# Editing a minibinder against ribosomal protein uL29c

The target is large ribosomal subunit protein uL29c.

Target sequence: MTLPKILDVIQMDDSSLSEEIIAIKRQLFDLRLKRATRQDFKPHLFKHSKHRLAQLLTVEKSRAQSN

Starting binder sequence: PSEEVRRKIKALEELERELLKILKKIMKALRPIVKVAAKIIAAAKGMSPGEEPSFEEDSLDNLEDVKLAIAAGIDYMVSLAKYKAKQ

A model of the two together, with the target as the first chain:
């Protein structure tokens, strides 16, 4: 799975951005929980989710500072 | 009560249900660690040692992962609560 471009995140409206942030945070929680309980998980999903969350938070912060 | 108050009460009830779901998942994640801790405590009592040396390395590895999972869960719950408050 290729990492998504930040352009796709920039085009999201504020409501969709917030919903996606929540969804990615939930996914990271589930992945960390699987790691803590020694369950199987796909390591590339962990890396992808961290990268996508970083993109989403960068855009969220930029919008909060601008208006 | 007003409609605004009713909406806020309903949003808080939904938040409570989501928190309980997350708490249940955290409790499931802690079950293997509780089992390991119980074995360590039983071994310490049966051996009558003065210390708890070798078991801690395995516990520290799992404990760190559990700390990260709890932090991620709290982060998710805070974000969800803020989002629900805006609705």
């Amino acid at each position: 799975m290729t990492l998504p471009k930040i352009l796709d995140v920039i085009q999201m409206d504020d409501s969709s951005l917030s919903e996606e942030i929540i969804a990615i945070k939930r996914q990271l929680f589930d992945l960390r929980l699987k790691r803590a309980t020694r369950q199987d998980f796909k390591p590339h999903l962990f890396k992808h989710s961290k990268h996508r969350l970083a993109q989403l938070l960068t855009v969220e912060k930029s919008r909060a500072q601008s208006n | 009560p007003s409609e605004e108050v009713r909406r806020k009460i309903k949003a808080l009830e939904e938040l409570e249900r989501e928190l309980l779901k997350i708490l249940k998942k955290i409790m499931k994640a802690l079950r293997p660690i509780v089992k390991v801790a119980a074995k360590i405590i039983a071994a310490a009592k049966g051996m009558s040692p003065g210390e708890e040396p070798s078991f801690e390395e395995d516990s520290l590895d799992n404990l760190e992962d559990v700390k990260l999972a709890i932090a991620a869960g709290i982060d998710y719950m805070v974000s969800l609560a803020k989002y629900k408050a805006k609705q």

However plausible they look, all structures and binding effects here are computed predictions, not measurements.

## 1. L68E and Y83F

The predicted effect of L68E and Y83F on binding is favorable. On the binder's second helix, position 68 trades packing against target R32 for a salt bridge with target R35. F83 still rests against target S18, E19 and I22, but without a hydroxyl it loses the hydrogen bond to E19. The new charge pair may outweigh that loss. Both edits enter the running best.

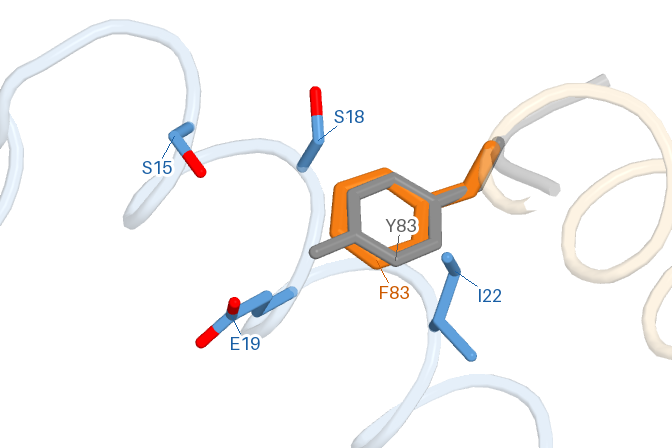
Y83F, with the old side chain gray, the new one orange, and target S15, S18, E19 and I22 blue. Dashes in these pictures mark polar contacts in a single prediction; the text counts only contacts that most of the models share.

## 2. D65W and A69K

Against this target, D65W with A69K is predicted to be strongly unfavorable. Binder D65 normally pairs with target R35, while binder A69 touches target R32 and L33. No reliable pose emerges, but removing an acid and adding bulk and positive charge plausibly suits these arginines poorly. Neither edit is kept.

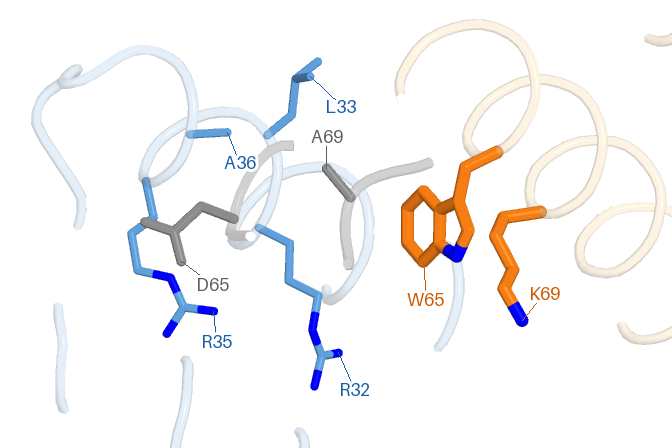
D65W and A69K laid onto the earlier pose, beside target R32, L33, R35 and A36.

## 3. N62Q, V66I and G73L

Think of N62Q, V66I and G73L as a predicted upgrade to binding. Where N62 hydrogen-bonds to target R38, the longer Q62 lies against it and hydrogen-bonds to the backbone of target A36. L73 packs against target F29, which glycine only grazes, while position 66 stays marginal.

Elsewhere, binder D58 and E68 gain salt bridges to target R38 and R32 respectively, and binder K25 and A69 lose some packing. The credit cannot be divided, and all three edits carry forward.

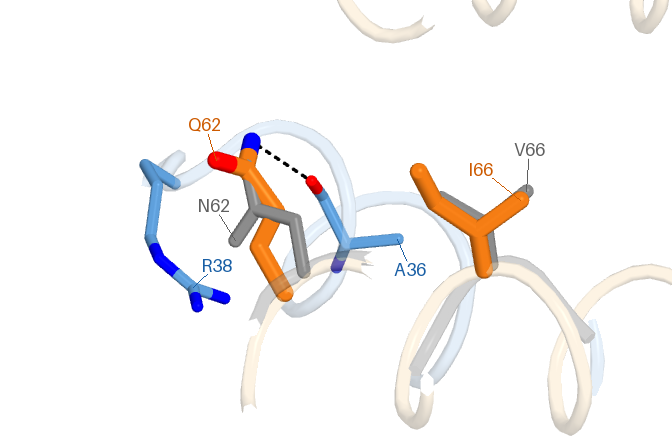
N62Q and V66I beside target A36 and R38.

## 4. A72N and Y76G

With A72N and Y76G, this binder is expected to grip the target far worse. In the running best, A72 meets target F29, and Y76 covers target I22, K25 and R26. The candidate cannot be placed with confidence. Glycine removes a broad packing surface and may also loosen the helix. Both edits are dropped.

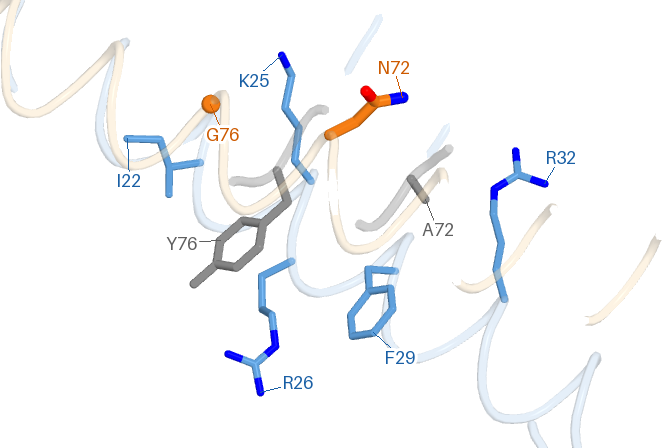
A72N and Y76G laid onto the earlier pose, with target I22, K25, R26, F29 and R32.

## 5. K67G, A72S and F83H

K67G, A72S and F83H: essentially no change in predicted binding. S72 keeps alanine's contact with target F29 and adds hydrogen bonds to that residue's backbone and to target R32, whose salt bridge with binder E68 disappears. H83 retains target I22 but exchanges packing against target S18 and E19 for a hydrogen bond to S18. Position 67 has no lasting contact either way. Gains and losses may cancel, and the running best stands.

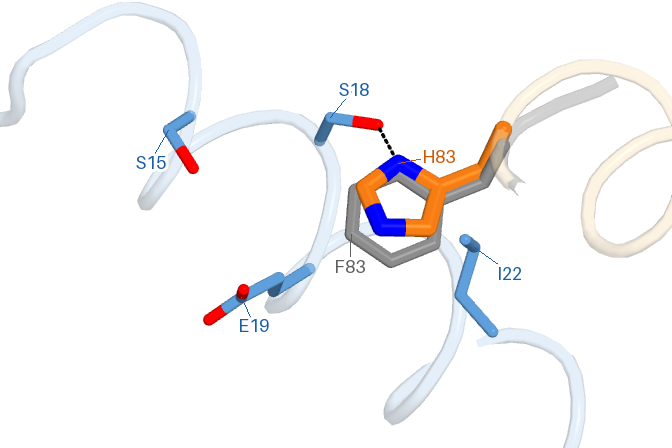
F83H beside target S15, S18, E19 and I22.

## 6. I26F, Q62F and Y76E

Once I26F, Q62F and Y76E are introduced, modelled binding becomes much weaker. Without a dependable pose, only the old contacts offer clues. F62 cannot make glutamine's hydrogen bond to target A36, E76 lacks the ring that spans target I22, K25 and R26, and F26 may crowd target F29. The candidate is set aside.

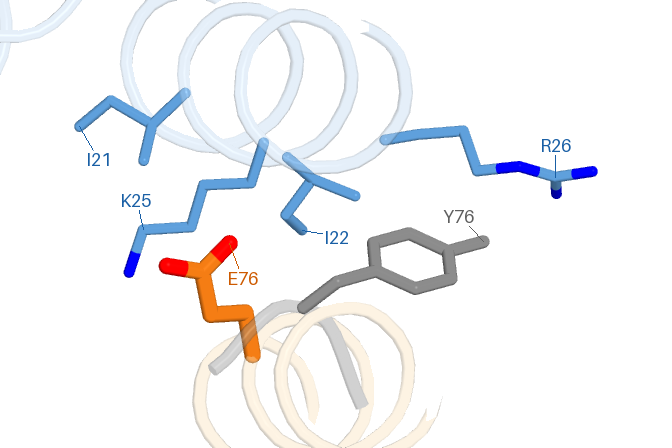
Y76E laid onto the earlier pose, near target I21, I22, K25 and R26.

## 7. I26G, L30M and E68M

The computed effect of I26G, L30M and E68M on binding is detrimental. On the binder's first helix, G26 loses isoleucine's contact with target F29, and position 30 remains unengaged. M68 touches target R32 but cannot reproduce glutamate's salt bridge. The pose shifts, and the links from binder D58 to target R38 and binder Q62 to the target backbone break. Lost packing and lost charge could both contribute. The edits are discarded.

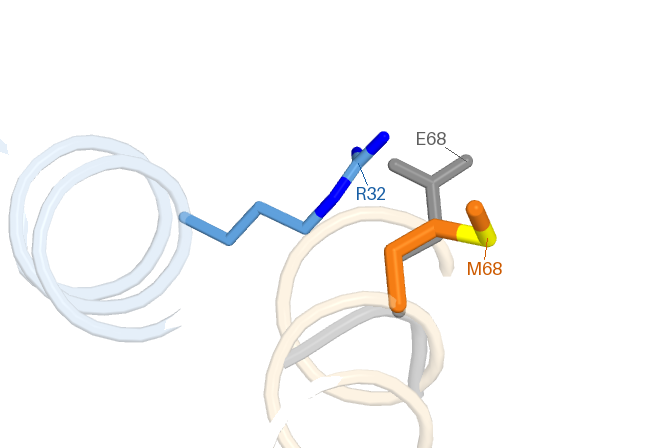
E68M beside target R32.

## 8. A72D and L73G

For this target, A72D with L73G is modelled as unfavorable. D72 keeps contact with target F29 and adds a salt bridge to target R32, while binder E68 and A69 gain packing. G73, however, scarcely reaches F29. Losing leucine's nonpolar cover for that ring may cost more than the new contacts repay, so the running best is unchanged.

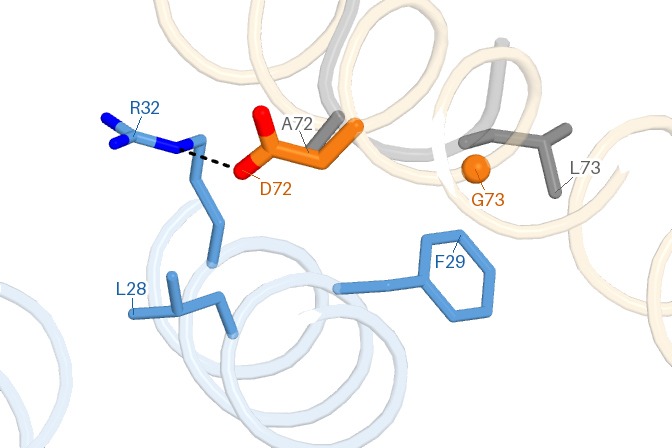
A72D and L73G with target L28, F29 and R32.

## 9. I22E, A72V and L73T

Think of I22E, A72V and L73T as a large downgrade to predicted binding. Beforehand, binder I22 only brushes target R26, whereas binder A72 and L73 both sit against target F29. The new pose is uncertain. Valine and threonine branch close to the backbone, which may disturb the helix and its fit around F29. None of these edits survives.

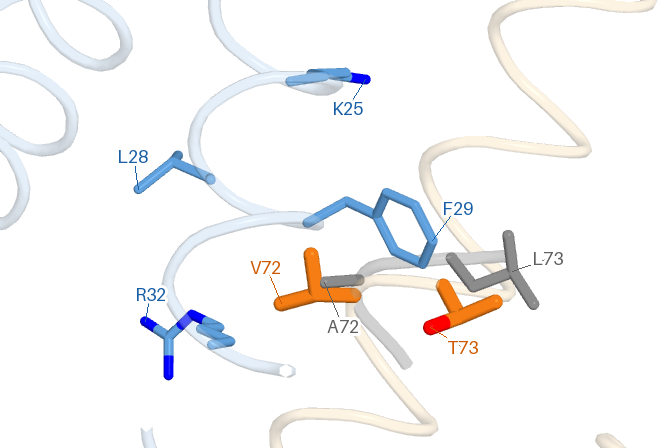
A72V and L73T with target K25, L28, F29 and R32.

## 10. Q62G and D65Q

With Q62G and D65Q, this binder is predicted to grip the target worse. G62 gives up glutamine's contacts with target A36 and R38. Q65 still lies against target R35 and A36 but, being neutral, loses aspartate's salt bridges to R35 and R38. Binder D58 also loses its bridge to R38. These target arginines appear to favor an acidic partner, and both edits are dropped.

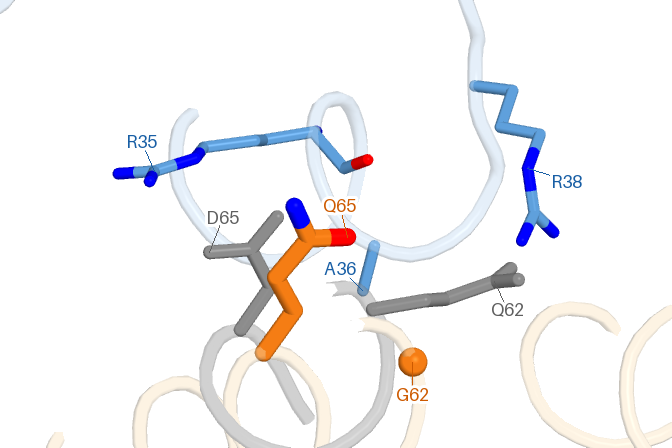
D65Q and Q62G beside target R35, A36 and R38.

## 11. L30V and D65I

L30V and D65I: a worse binder, by prediction. Position 30 has no stable target contact before or after. I65 preserves packing against target R35 and A36 but forfeits the salt bridges, just as glutamine does. This supports the inference that charge matters at binder position 65. The running best stays.

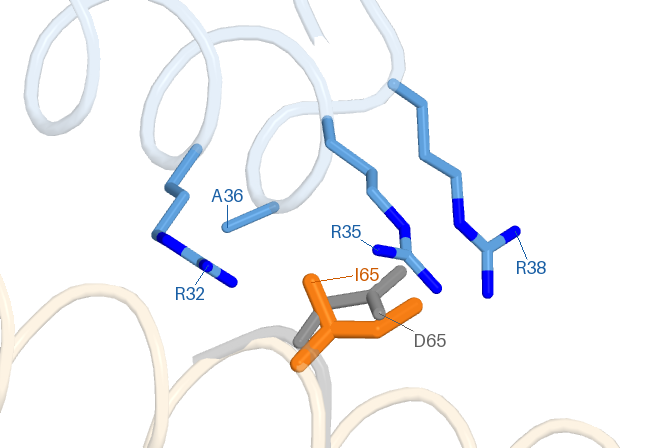
D65I with target R32, R35, A36 and R38.

## 12. D61N, A72S and F83Y

Once D61N, A72S and F83Y are introduced, the design is predicted to bind far more tightly. S72 adds a hydrogen bond to target R32 while staying against target F29. Y83 keeps the ring's packing and restores the hydrogen bond to target E19. Position 61 still only skims target R38, and binder D58 and E68 lose their salt bridges.

Both hydroxyls add polar contacts without sacrificing packing, which may explain the gain. A72S also appears in the neutral candidate 5, so the accompanying edits seem to matter. This candidate becomes the running best.

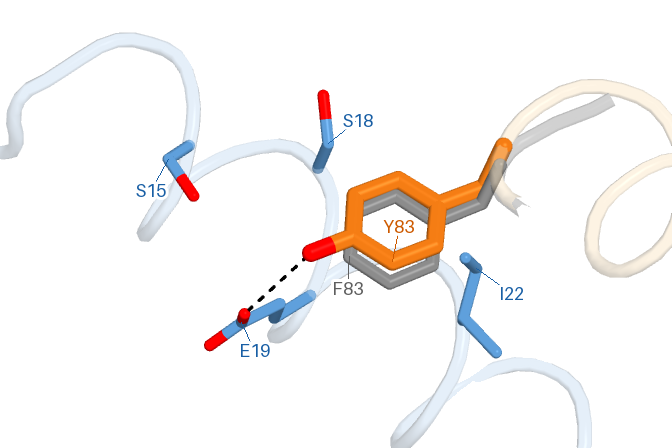
F83Y beside target S15, S18, E19 and I22.

## 13. Q62N and L80V

The predicted effect of Q62N and L80V on binding is severely detrimental. Shorter by one methylene, N62 loses the hydrogen bond to the backbone of target A36 and hardly reaches target R38. V80 touches target I22, as leucine does. The contacts point to lost reach at position 62, although valine's poorer helix preference could contribute. Neither edit is retained.

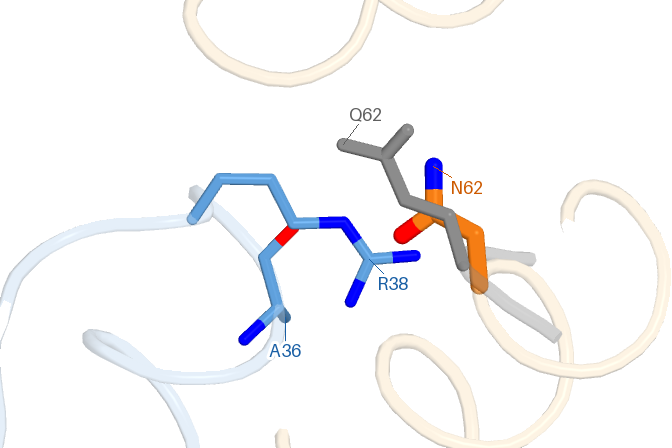
Q62N beside target A36 and R38.

## 14. A69W, S72M and S79E

A69W, S72M and S79E against this target: highly unfavorable in the prediction. In the running best, A69 nestles against target R32, while S72 and S79 hydrogen-bond to target R32 and K25 respectively. No trustworthy pose is found, so crowding by the three larger side chains is only a possible explanation. The small residues stay.

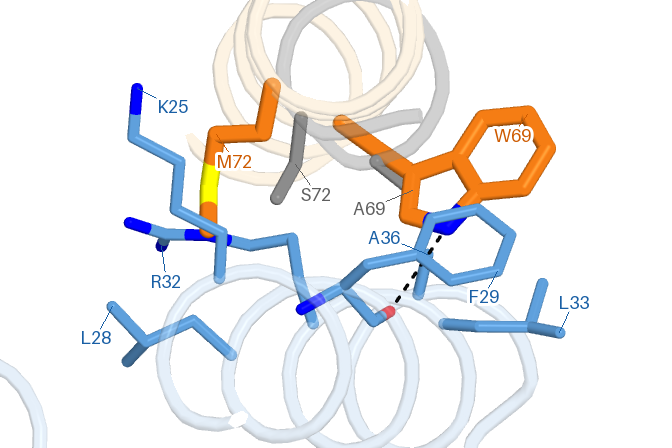
S72M and A69W with target K25, L28, F29, R32, L33 and A36.

## 15. A69M, L73N and L80P

Think of A69M, L73N and L80P as a steep downgrade to computed binding. The replaced residues pack against target R32, F29 and I22 respectively, and the candidate has no convincing pose. Methionine adds bulk, asparagine offers a polar group to a nonpolar ring, and proline tends to break helices. Any could be responsible, and all are left behind.

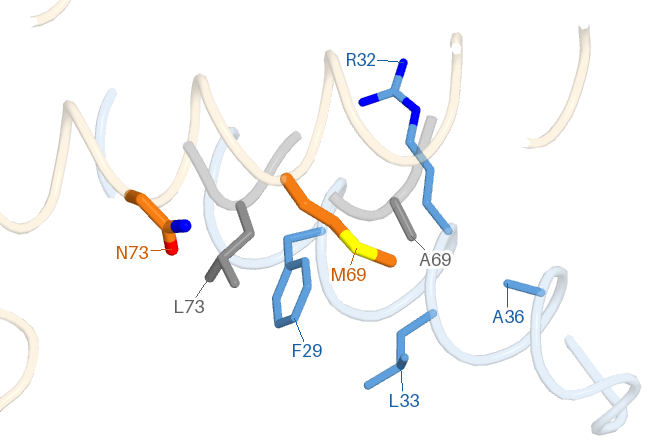
A69M and L73N laid onto the earlier pose, with target F29, R32, L33 and A36.

## 16. K45A, L63H and Y83H

With K45A, L63H and Y83H, this binder is expected to grip the target far worse. H83 hydrogen-bonds to target S18 and touches target I22, but loses tyrosine's wider packing and its bond to target E19. Positions 45 and 63 make no persistent target contact, while binder E18, I22 and K25 gain contacts. The interface changes therefore explain the size of the drop only partly. The edits are not adopted.

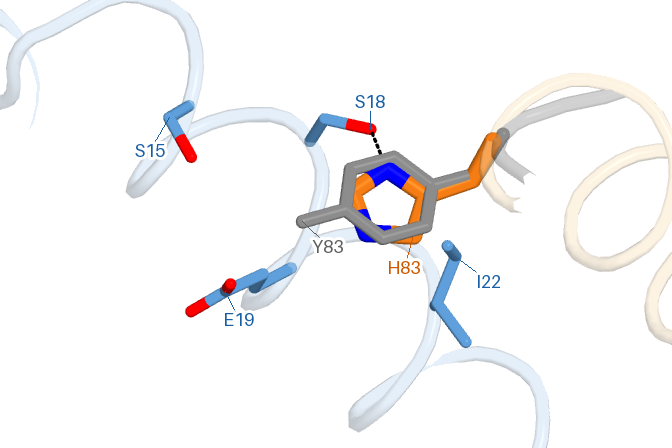
Y83H beside target S15, S18, E19 and I22.

## What this target wants from a binder

Candidate 12 is the overall best, with a confidently modelled interface and far better predicted binding than the start. It carries D61N, N62Q, V66I, L68E, A72S and G73L, with position 83 back to tyrosine.

Final binder sequence: PSEEVRRKIKALEELERELLKILKKIMKALRPIVKVAAKIIAAAKGMSPGEEPSFEEDSLNQLEDIKEAIASLIDYMVSLAKYKAKQ

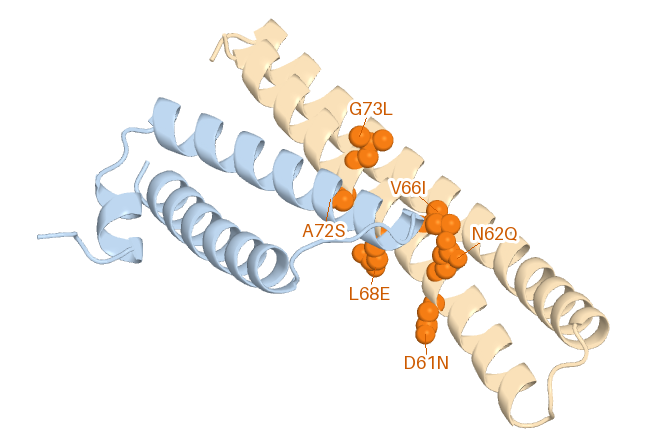
The final complex, with the target pale blue, the binder pale orange, and side chains that differ from the start as orange spheres.

The predictions favor an interface carried by the binder's second helix, though each preference is inferred from grouped edits. At one end, they favor a glutamine at 62, long enough to reach the backbone of target A36, and an acid at 65 for target R35 and R38. In the middle, small A69 and S72 fit against target R32, while nonpolar L73 joins S72 on target F29. Further along, binder D75 and S79 give target K25 polar partners, and binder Y76, L80 and Y83 surround target I22, with Y83 also hydrogen-bonding to target E19.

The predictions argue against bulk at binder positions 69 and 72, neutralizing 65, shortening 62, stripping the packing side chains from 26, 73 or 76, and putting proline in the helix.